# A minibinder at the surface of DsbD

Our target is an archaeal thiol:disulfide interchange protein, DsbD, or possibly one domain of it. The site is a largely hydrophobic helical stretch, bordered by glutamates and by neighbouring strands and loops.

Here is the target: MAGKESEMELTGEEFNEIINNSHKLVVVDFFAEWCMPCLMISPIIEELAETMKEVKFVKLNVDDNSDLAEKYRVSNIPCLIIFKSGKEASRIVGAHSAEAIEVKIQEQLKN

And here is our starting binder, 70 residues long: DEEERLEALRRRFRRAVIANFDALMAEGMESERTRRYYFALYYLPRYNKNRRNEEARRALYALAEEIFEQ

Backbone model:
């Protein structure tokens, strides 16, 4: 079943595949295991993934993927980056409520 | 059955975090409640990594139940 959060957590190789090949809007949660606000939004991301099926939600551990964190200039976590057609369309830095995050994602789904 | 119980607890905890999110973030880590939520958030998804430690497992369940006020 859910052995280790890995259902949503990507390796760096999987990240590149998902970003380049997804038909859906992709929201990437850049996190670290010791980051309290990151852990606090994790259940929010899980809930949104269940209710917003038109969006792909994934997680990327910045300690294991420092190259990608640097590439996208992720210096403060948690950081949610919304990708549209393989390109960053928006980002949400810091811990925010489910409602605030959903509003940002809906804006990108509309244009 | 233990797996089912844990999954049910994870769902309840998820809803509790969402419902109390603004208050938890405003209280910050100075709040005992916020620290208890943080502890549960760290350990509940990592349950399988702690399966063979029965005492840790019982402590995790007890803490989670305490957070939900059952």
């Amino acid at each position: 079943m859910a052995g280790k959060e890995s259902e949503m957590e990507l390796t760096g190789e999987e990240f590149n595949e998902i970003i380049n090949n997804s038909h859906k809007l992709v929201v990437v949660d850049f996190f670290a295991e010791w980051c309290m606000p990151c852990l606090m939004i994790s259940p929010i991301i899980e809930e949104l993934a269940e209710t917003m099926k038109e969006v792909k939600f994934v997680k990327l551990n910045v300690d294991d993927n420092s190259d990608l964190a640097e590439k996208y200039r992720v210096s403060n976590i948690p950081c949610l980056i919304i990708f549209k057609s393989g390109k960053e369309a928006s980002r949400i830095v810091g811990a925010h409520s489910a409602e605030a995050i959903e509003v940002k994602i809906q804006e990108q789904l509309k244009n | 059955d233990e797996e089912e119980r844990l999954e049910a607890l994870r769902r309840r905890f998820r809803r509790a975090v969402i419902a109390n999110f603004d208050a938890l973030m405003a209280e910050g880590m100075e709040s005992e409640r916020t620290r208890r939520y943080y502890f549960a958030l760290y350990y509940l998804p990592r349950y399988n990594k702690n399966r063979r430690n029965e005492e840790a497992r019982r402590a995790l369940y007890a803490l989670a139940e305490e957070i939900f006020e059952q």

Every structure and binding outcome we discuss is predicted; none is measured.

At the outset, binder helix 1 lays Val17, Ile18, Phe21 and Met25 across the target surface around Met40, Pro43 and Ile44, while helix 2 covers target Met36 and Leu39. Each step makes substitutions in the reference, meaning the best binder so far.

## The two helices and the acidic rim

We begin with p.Arg10Met, p.Met25Tyr and p.Pro45Tyr, and computed binding goes up. Binder Pro45 rested against target Glu5; the tyrosine lies against Phe31 and Glu33 and hydrogen-bonds to Glu9, which also gains a salt bridge from binder Lys49. Binder Tyr25 trades target Met40 for Ala95, and Met10 makes no lasting contact. Tyr45 looks the likeliest contributor, though it is not tested alone. All three substitutions enter the reference.

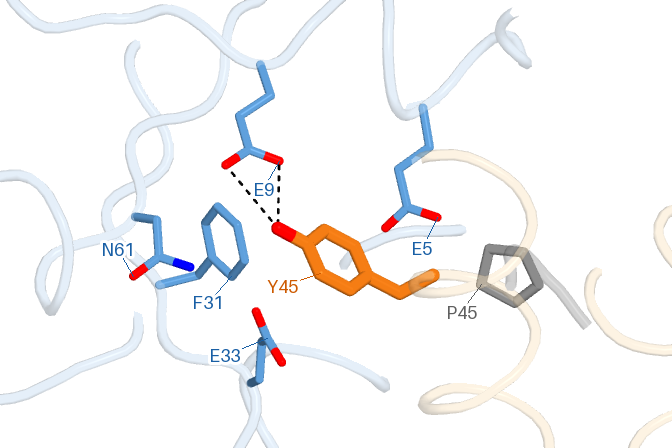
Here is p.Pro45Tyr, old side chain gray and new one orange, with target Glu5, Glu9, Phe31 and Glu33 in blue. Throughout, dashed lines are the polar contacts of just the one model drawn; the text counts only contacts that most of the models share.

With p.Ile18Trp and p.Leu44Val, computed binding goes down sharply. Binder Trp18 keeps target Ile44 and Glu47 but exchanges Pro43 for Ala98, while binder position 44 loses a glancing touch on target Glu5. The indole may be too bulky here, but these small shifts hardly explain the fall. The reference stays.

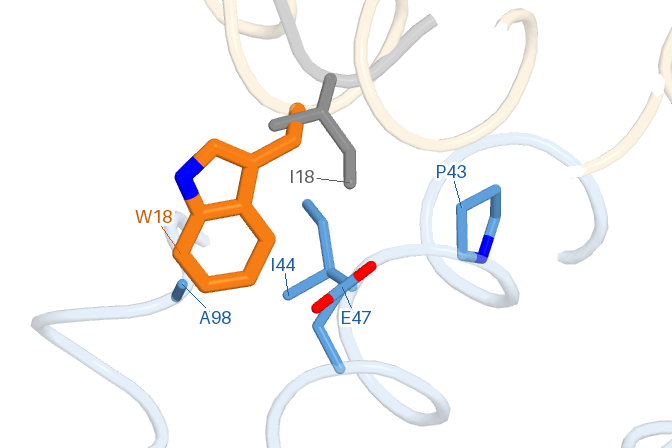
We see p.Ile18Trp beside target Pro43, Ile44, Glu47 and Ala98.

Next, p.Arg14Tyr and p.Tyr45Ala send computed binding far down. Binder Tyr14 still touches target Pro43 and Glu46, without the salt bridge. Ala45 cannot reach target Glu9, Phe31 or Glu33, and binder Lys49 switches from Glu9 to Glu33. Losing the ring and hydroxyl at 45 is plausibly the main cost. Neither substitution is kept.

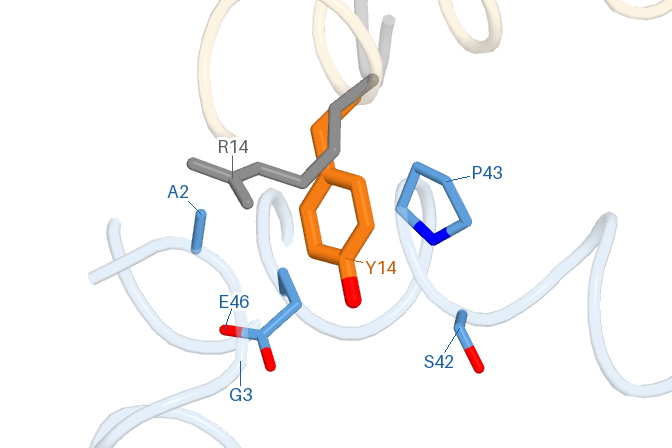
This is p.Arg14Tyr, with target Ala2, Pro43 and Glu46.

## Around target Met40

Computed binding goes down with p.Val17Met and p.Phe21His, so the reference holds. Binder Met17 meets target Met40 and Pro43, as valine did. But where binder Phe21 touched target Met40, Ile41, Ile44 and Ala95, histidine retains only Ile44. A smaller, polar ring probably suits this greasy patch less well.

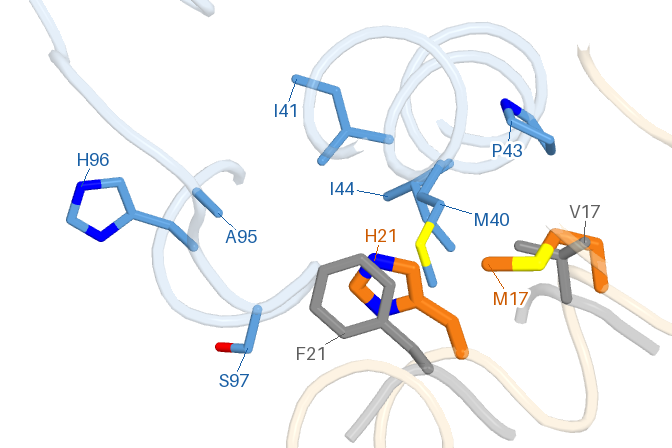
Both p.Phe21His and p.Val17Met appear near target Met40, Ile41, Pro43 and Ile44.

Now take p.Leu24Val and p.Arg51Asn: computed binding drops steeply, and the binder can no longer be placed reliably. Its Leu24 touched target Met40, whereas Arg51 only brushed the target's N-terminus. Valine is shorter and less comfortable in a helix, which could matter, but we have no new contacts to check. We keep the reference.

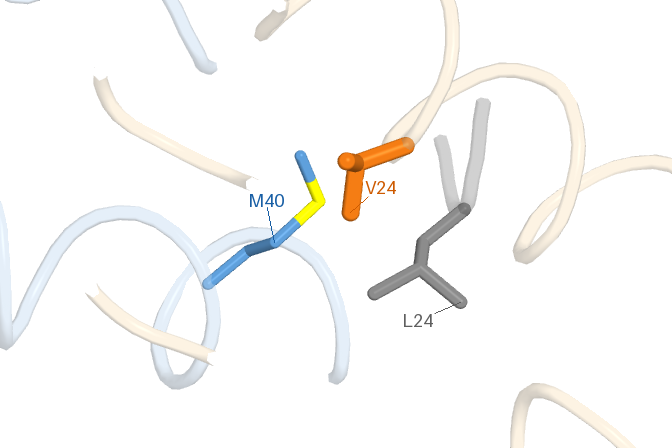
Target Met40 is drawn with p.Leu24Val.

The pair p.Phe21Pro and p.Asn48Glu also takes computed binding far down, leaving no dependable complex, and is dropped. Proline removes the aromatic ring and may distort helix 1. Binder Asn48 hydrogen-bonded to target Glu5, so a glutamate there would presumably face like charge. Either could be enough.

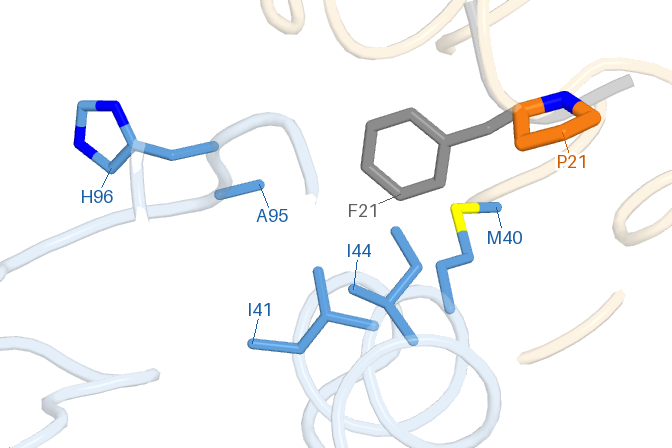
Here p.Phe21Pro sits among target Met40, Ile41, Ile44 and Ala95.

After p.Leu41Ile and p.Tyr45His, computed binding is again much lower, and the binder's placement is uncertain. Its Leu41 covered target Leu39, Met40 and Pro43, and isoleucine's branching may spoil that fit. Histidine may fall short of the hydrogen bond to target Glu9. We cannot separate these effects, and keep neither substitution.

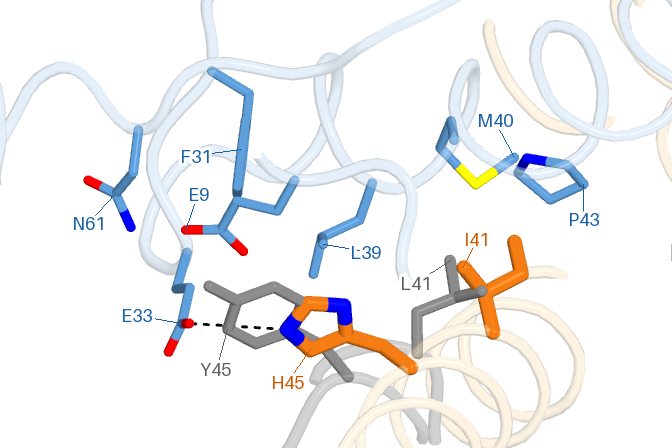
We see p.Tyr45His and p.Leu41Ile with target Glu9, Phe31, Leu39 and Met40.

For p.Phe21Trp with p.Arg51Phe, computed binding goes down a long way. Binder Trp21 keeps phenylalanine's partners and adds target His96 and Ser97, while Phe51 finds no stable partner. However, binder Val17, Ile18 and Tyr25 lose target Met40, Pro43 and Pro37, respectively. Perhaps the larger ring lifts its neighbours away. The reference is unchanged.

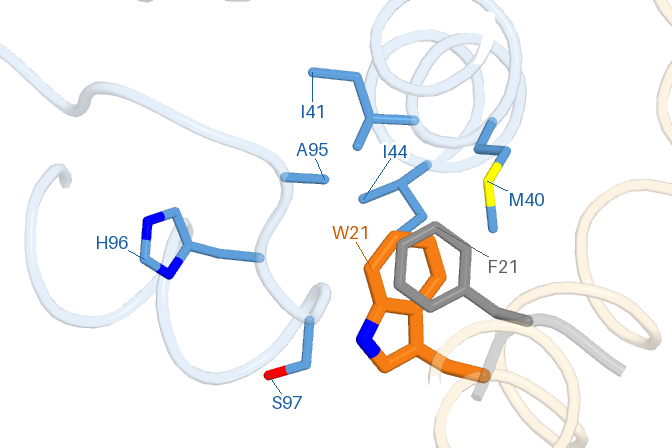
This view shows p.Phe21Trp with target Met40, Ile44, His96 and Ser97.

Together, p.Val17Lys, p.Met29Glu and p.Arg51Lys bring computed binding down heavily, with no trustworthy arrangement, so we set them aside. Binder Val17 lay against target Met40 and Pro43, and Met29, in the binder's loop, against target Met36. Placing charges on those nonpolar surfaces probably costs more than the conservative exchange at 51.

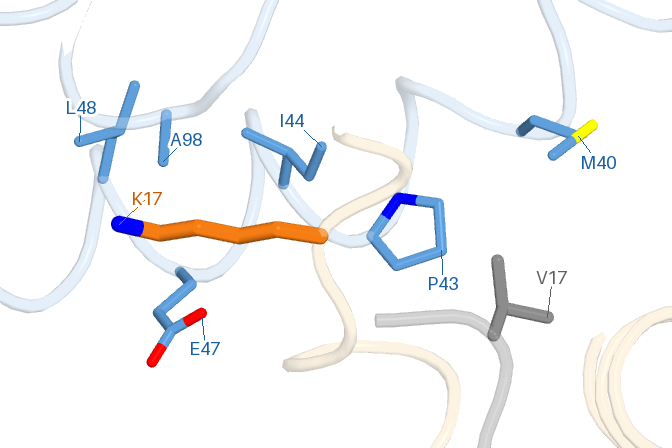
Overlaid on the reference pose, p.Val17Lys is shown near target Met40, Pro43 and Ile44.

Computed binding falls far with p.Glu3Val, p.Leu41Gly and p.Lys49Leu, and the docking is unresolved. Binder Glu3 had no regular partner. Glycine removes the side chain covering target Leu39 and Met40 and may loosen helix 2, while leucine cannot preserve the salt bridge to target Glu9. None is carried forward.

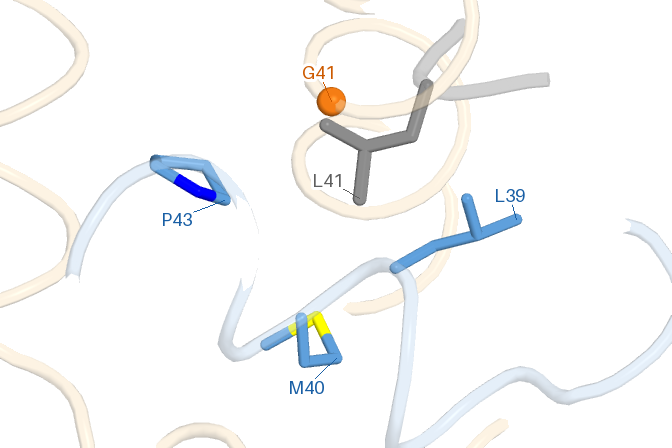
Target Leu39, Met40 and Pro43 surround p.Leu41Gly.

## The glutamates flanking the central patch

With p.Tyr25Met and p.Asn48Arg, computed binding goes up strongly. The binder's restored Met25 keeps target Pro37 and Ala95 and adds Met36 and Met40, as a flexible nonpolar chain can. Binder Arg48 gives up asparagine's hydrogen bonds to target Gly3 and Glu5, but stays against Glu5 and forms a salt bridge with Glu46. Binder Arg14 also regains bridges to target Glu47 and Glu50. Better packing and complementary charge may both contribute, and this becomes the reference.

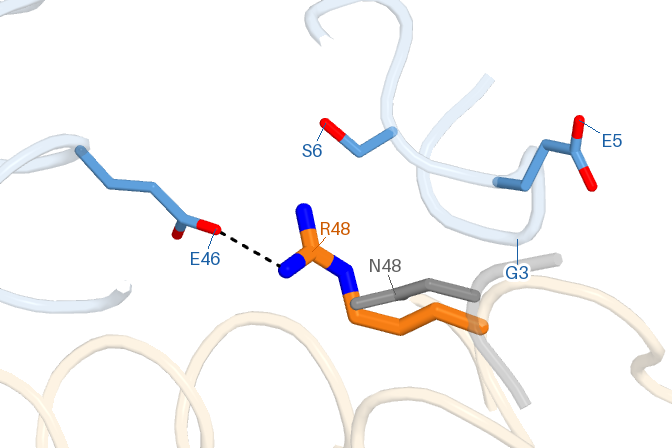
Here is p.Asn48Arg with target Gly3, Glu5 and Glu46.

Then come p.Arg14Tyr and p.Tyr42Leu, and computed binding rises. Binder Tyr14 gives up salt bridges to target Glu46, Glu47 and Glu50, but hydrogen-bonds to Glu46 and rests on Pro43. Binder Leu42 retains target Glu33 and Leu39, while Val17 and Ile18 recover target Met40 and Pro43. Helix 1 may sit more snugly, though either substitution could be responsible. Both join the reference. Tyr14 appeared earlier beside Ala45, so this strengthens our suspicion of that alanine.

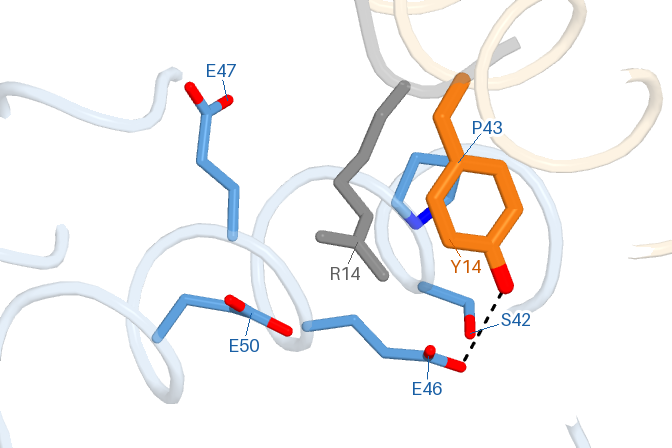
We see p.Arg14Tyr alongside target Pro43, Glu46, Glu47 and Glu50.

The step combining p.Tyr37Glu and p.Lys49Leu drives computed binding far down, without a credible pose, and is discarded. Binder Tyr37 covered target Met40; glutamate puts a charge there, facing an already acidic protein. Leu49 again removes the charge that paired with target Glu9. Both are plausible costs.

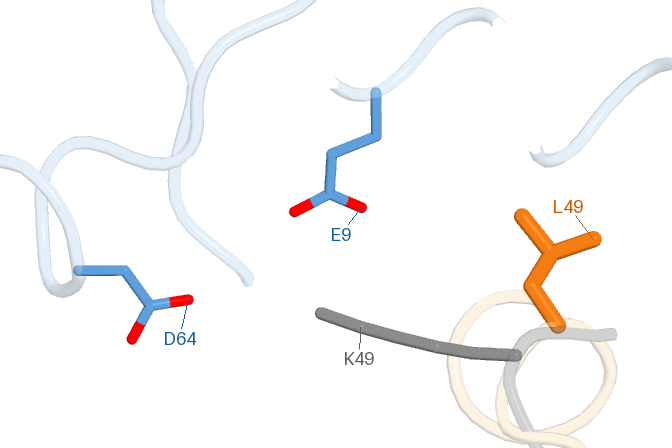
Laid onto the reference pose, p.Lys49Leu appears with target Glu9 and Asp64.

## The surface from target Met36 to Pro43

Computed binding goes down markedly with p.Val17Phe and p.Met25Trp. Binder Phe17 reaches the same partners as valine, and Trp25 loses target Met36. Nearby, binder Phe21 loses target Ile41 and His96, and Leu24 loses target Met40. That pattern suggests crowding, and we stay with the reference.

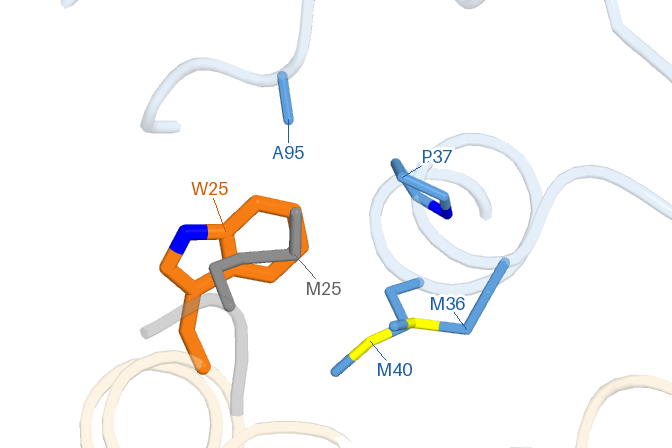
This is p.Met25Trp against target Met36, Pro37, Met40 and Ala95.

Under p.Val17Ile, p.Phe21Gly and p.Met25Phe, computed binding sinks a long way. Binder Ile17 preserves valine's contacts, but Gly21 merely grazes target Met40, and Phe25 loses target Met36 and Met40. Emptying the space Phe21 filled is probably the largest cost. The reference stands.

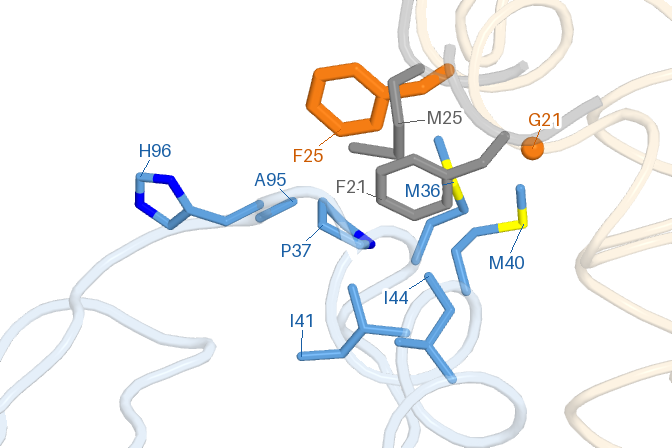
Here are p.Met25Phe and p.Phe21Gly with target Pro37, Met40, Ile44 and Ala95.

With p.Leu24Gln and p.Leu41Gly, computed binding goes down steeply, and no reliable complex emerges. Both binder leucines touched target Met40, and Leu41 also met target Leu39. A polar amide and a missing side chain would presumably leave that surface poorly covered. Neither is retained.

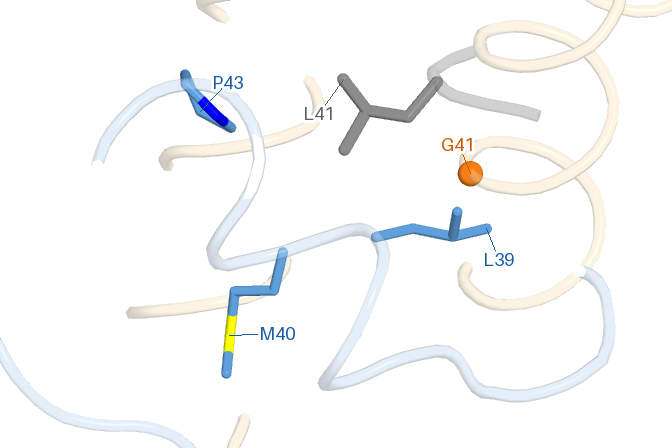
Target Leu39, Met40 and Pro43 are drawn around p.Leu41Gly.

## The interface as a whole

Our best design is the reference from the twelfth step, with computed binding far above the start and a confidently predicted interface. It carries p.Arg10Met, p.Arg14Tyr, p.Tyr42Leu, p.Pro45Tyr and p.Asn48Arg.

Here is its sequence: DEEERLEALMRRFYRAVIANFDALMAEGMESERTRRYYFALLYLYRYRKNRRNEEARRALYALAEEIFEQ

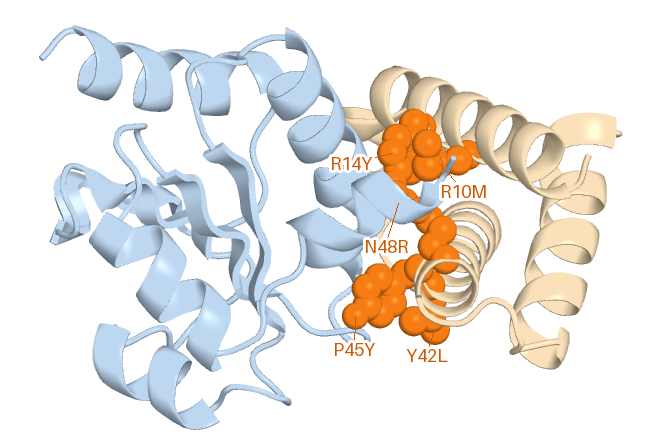
The whole complex shows the target in pale blue and the binder in pale orange, with side chains changed from the start as orange spheres.

So what does this target want? The predictions favor a closely fitted hydrophobic centre: binder Phe21 against target Met40, Ile41 and Ile44, surrounded by the binder's Val17, Ile18, Leu24, flexible Met25, Tyr37 and Leu41.

At the rim, they favor tyrosines that both pack and hydrogen-bond, binder Tyr45 to target Glu9 and Tyr14 to target Glu46. They also favor positive side chains at binder positions 48 and 49, facing the target's glutamates.

They disfavor larger rings at binder positions 17, 18, 21 and 25, polar or charged groups over the hydrophobic centre, glycine or proline at its helical contacts, and a shorter side chain at 45. Because the substitutions always come in groups, each of these preferences remains an inference.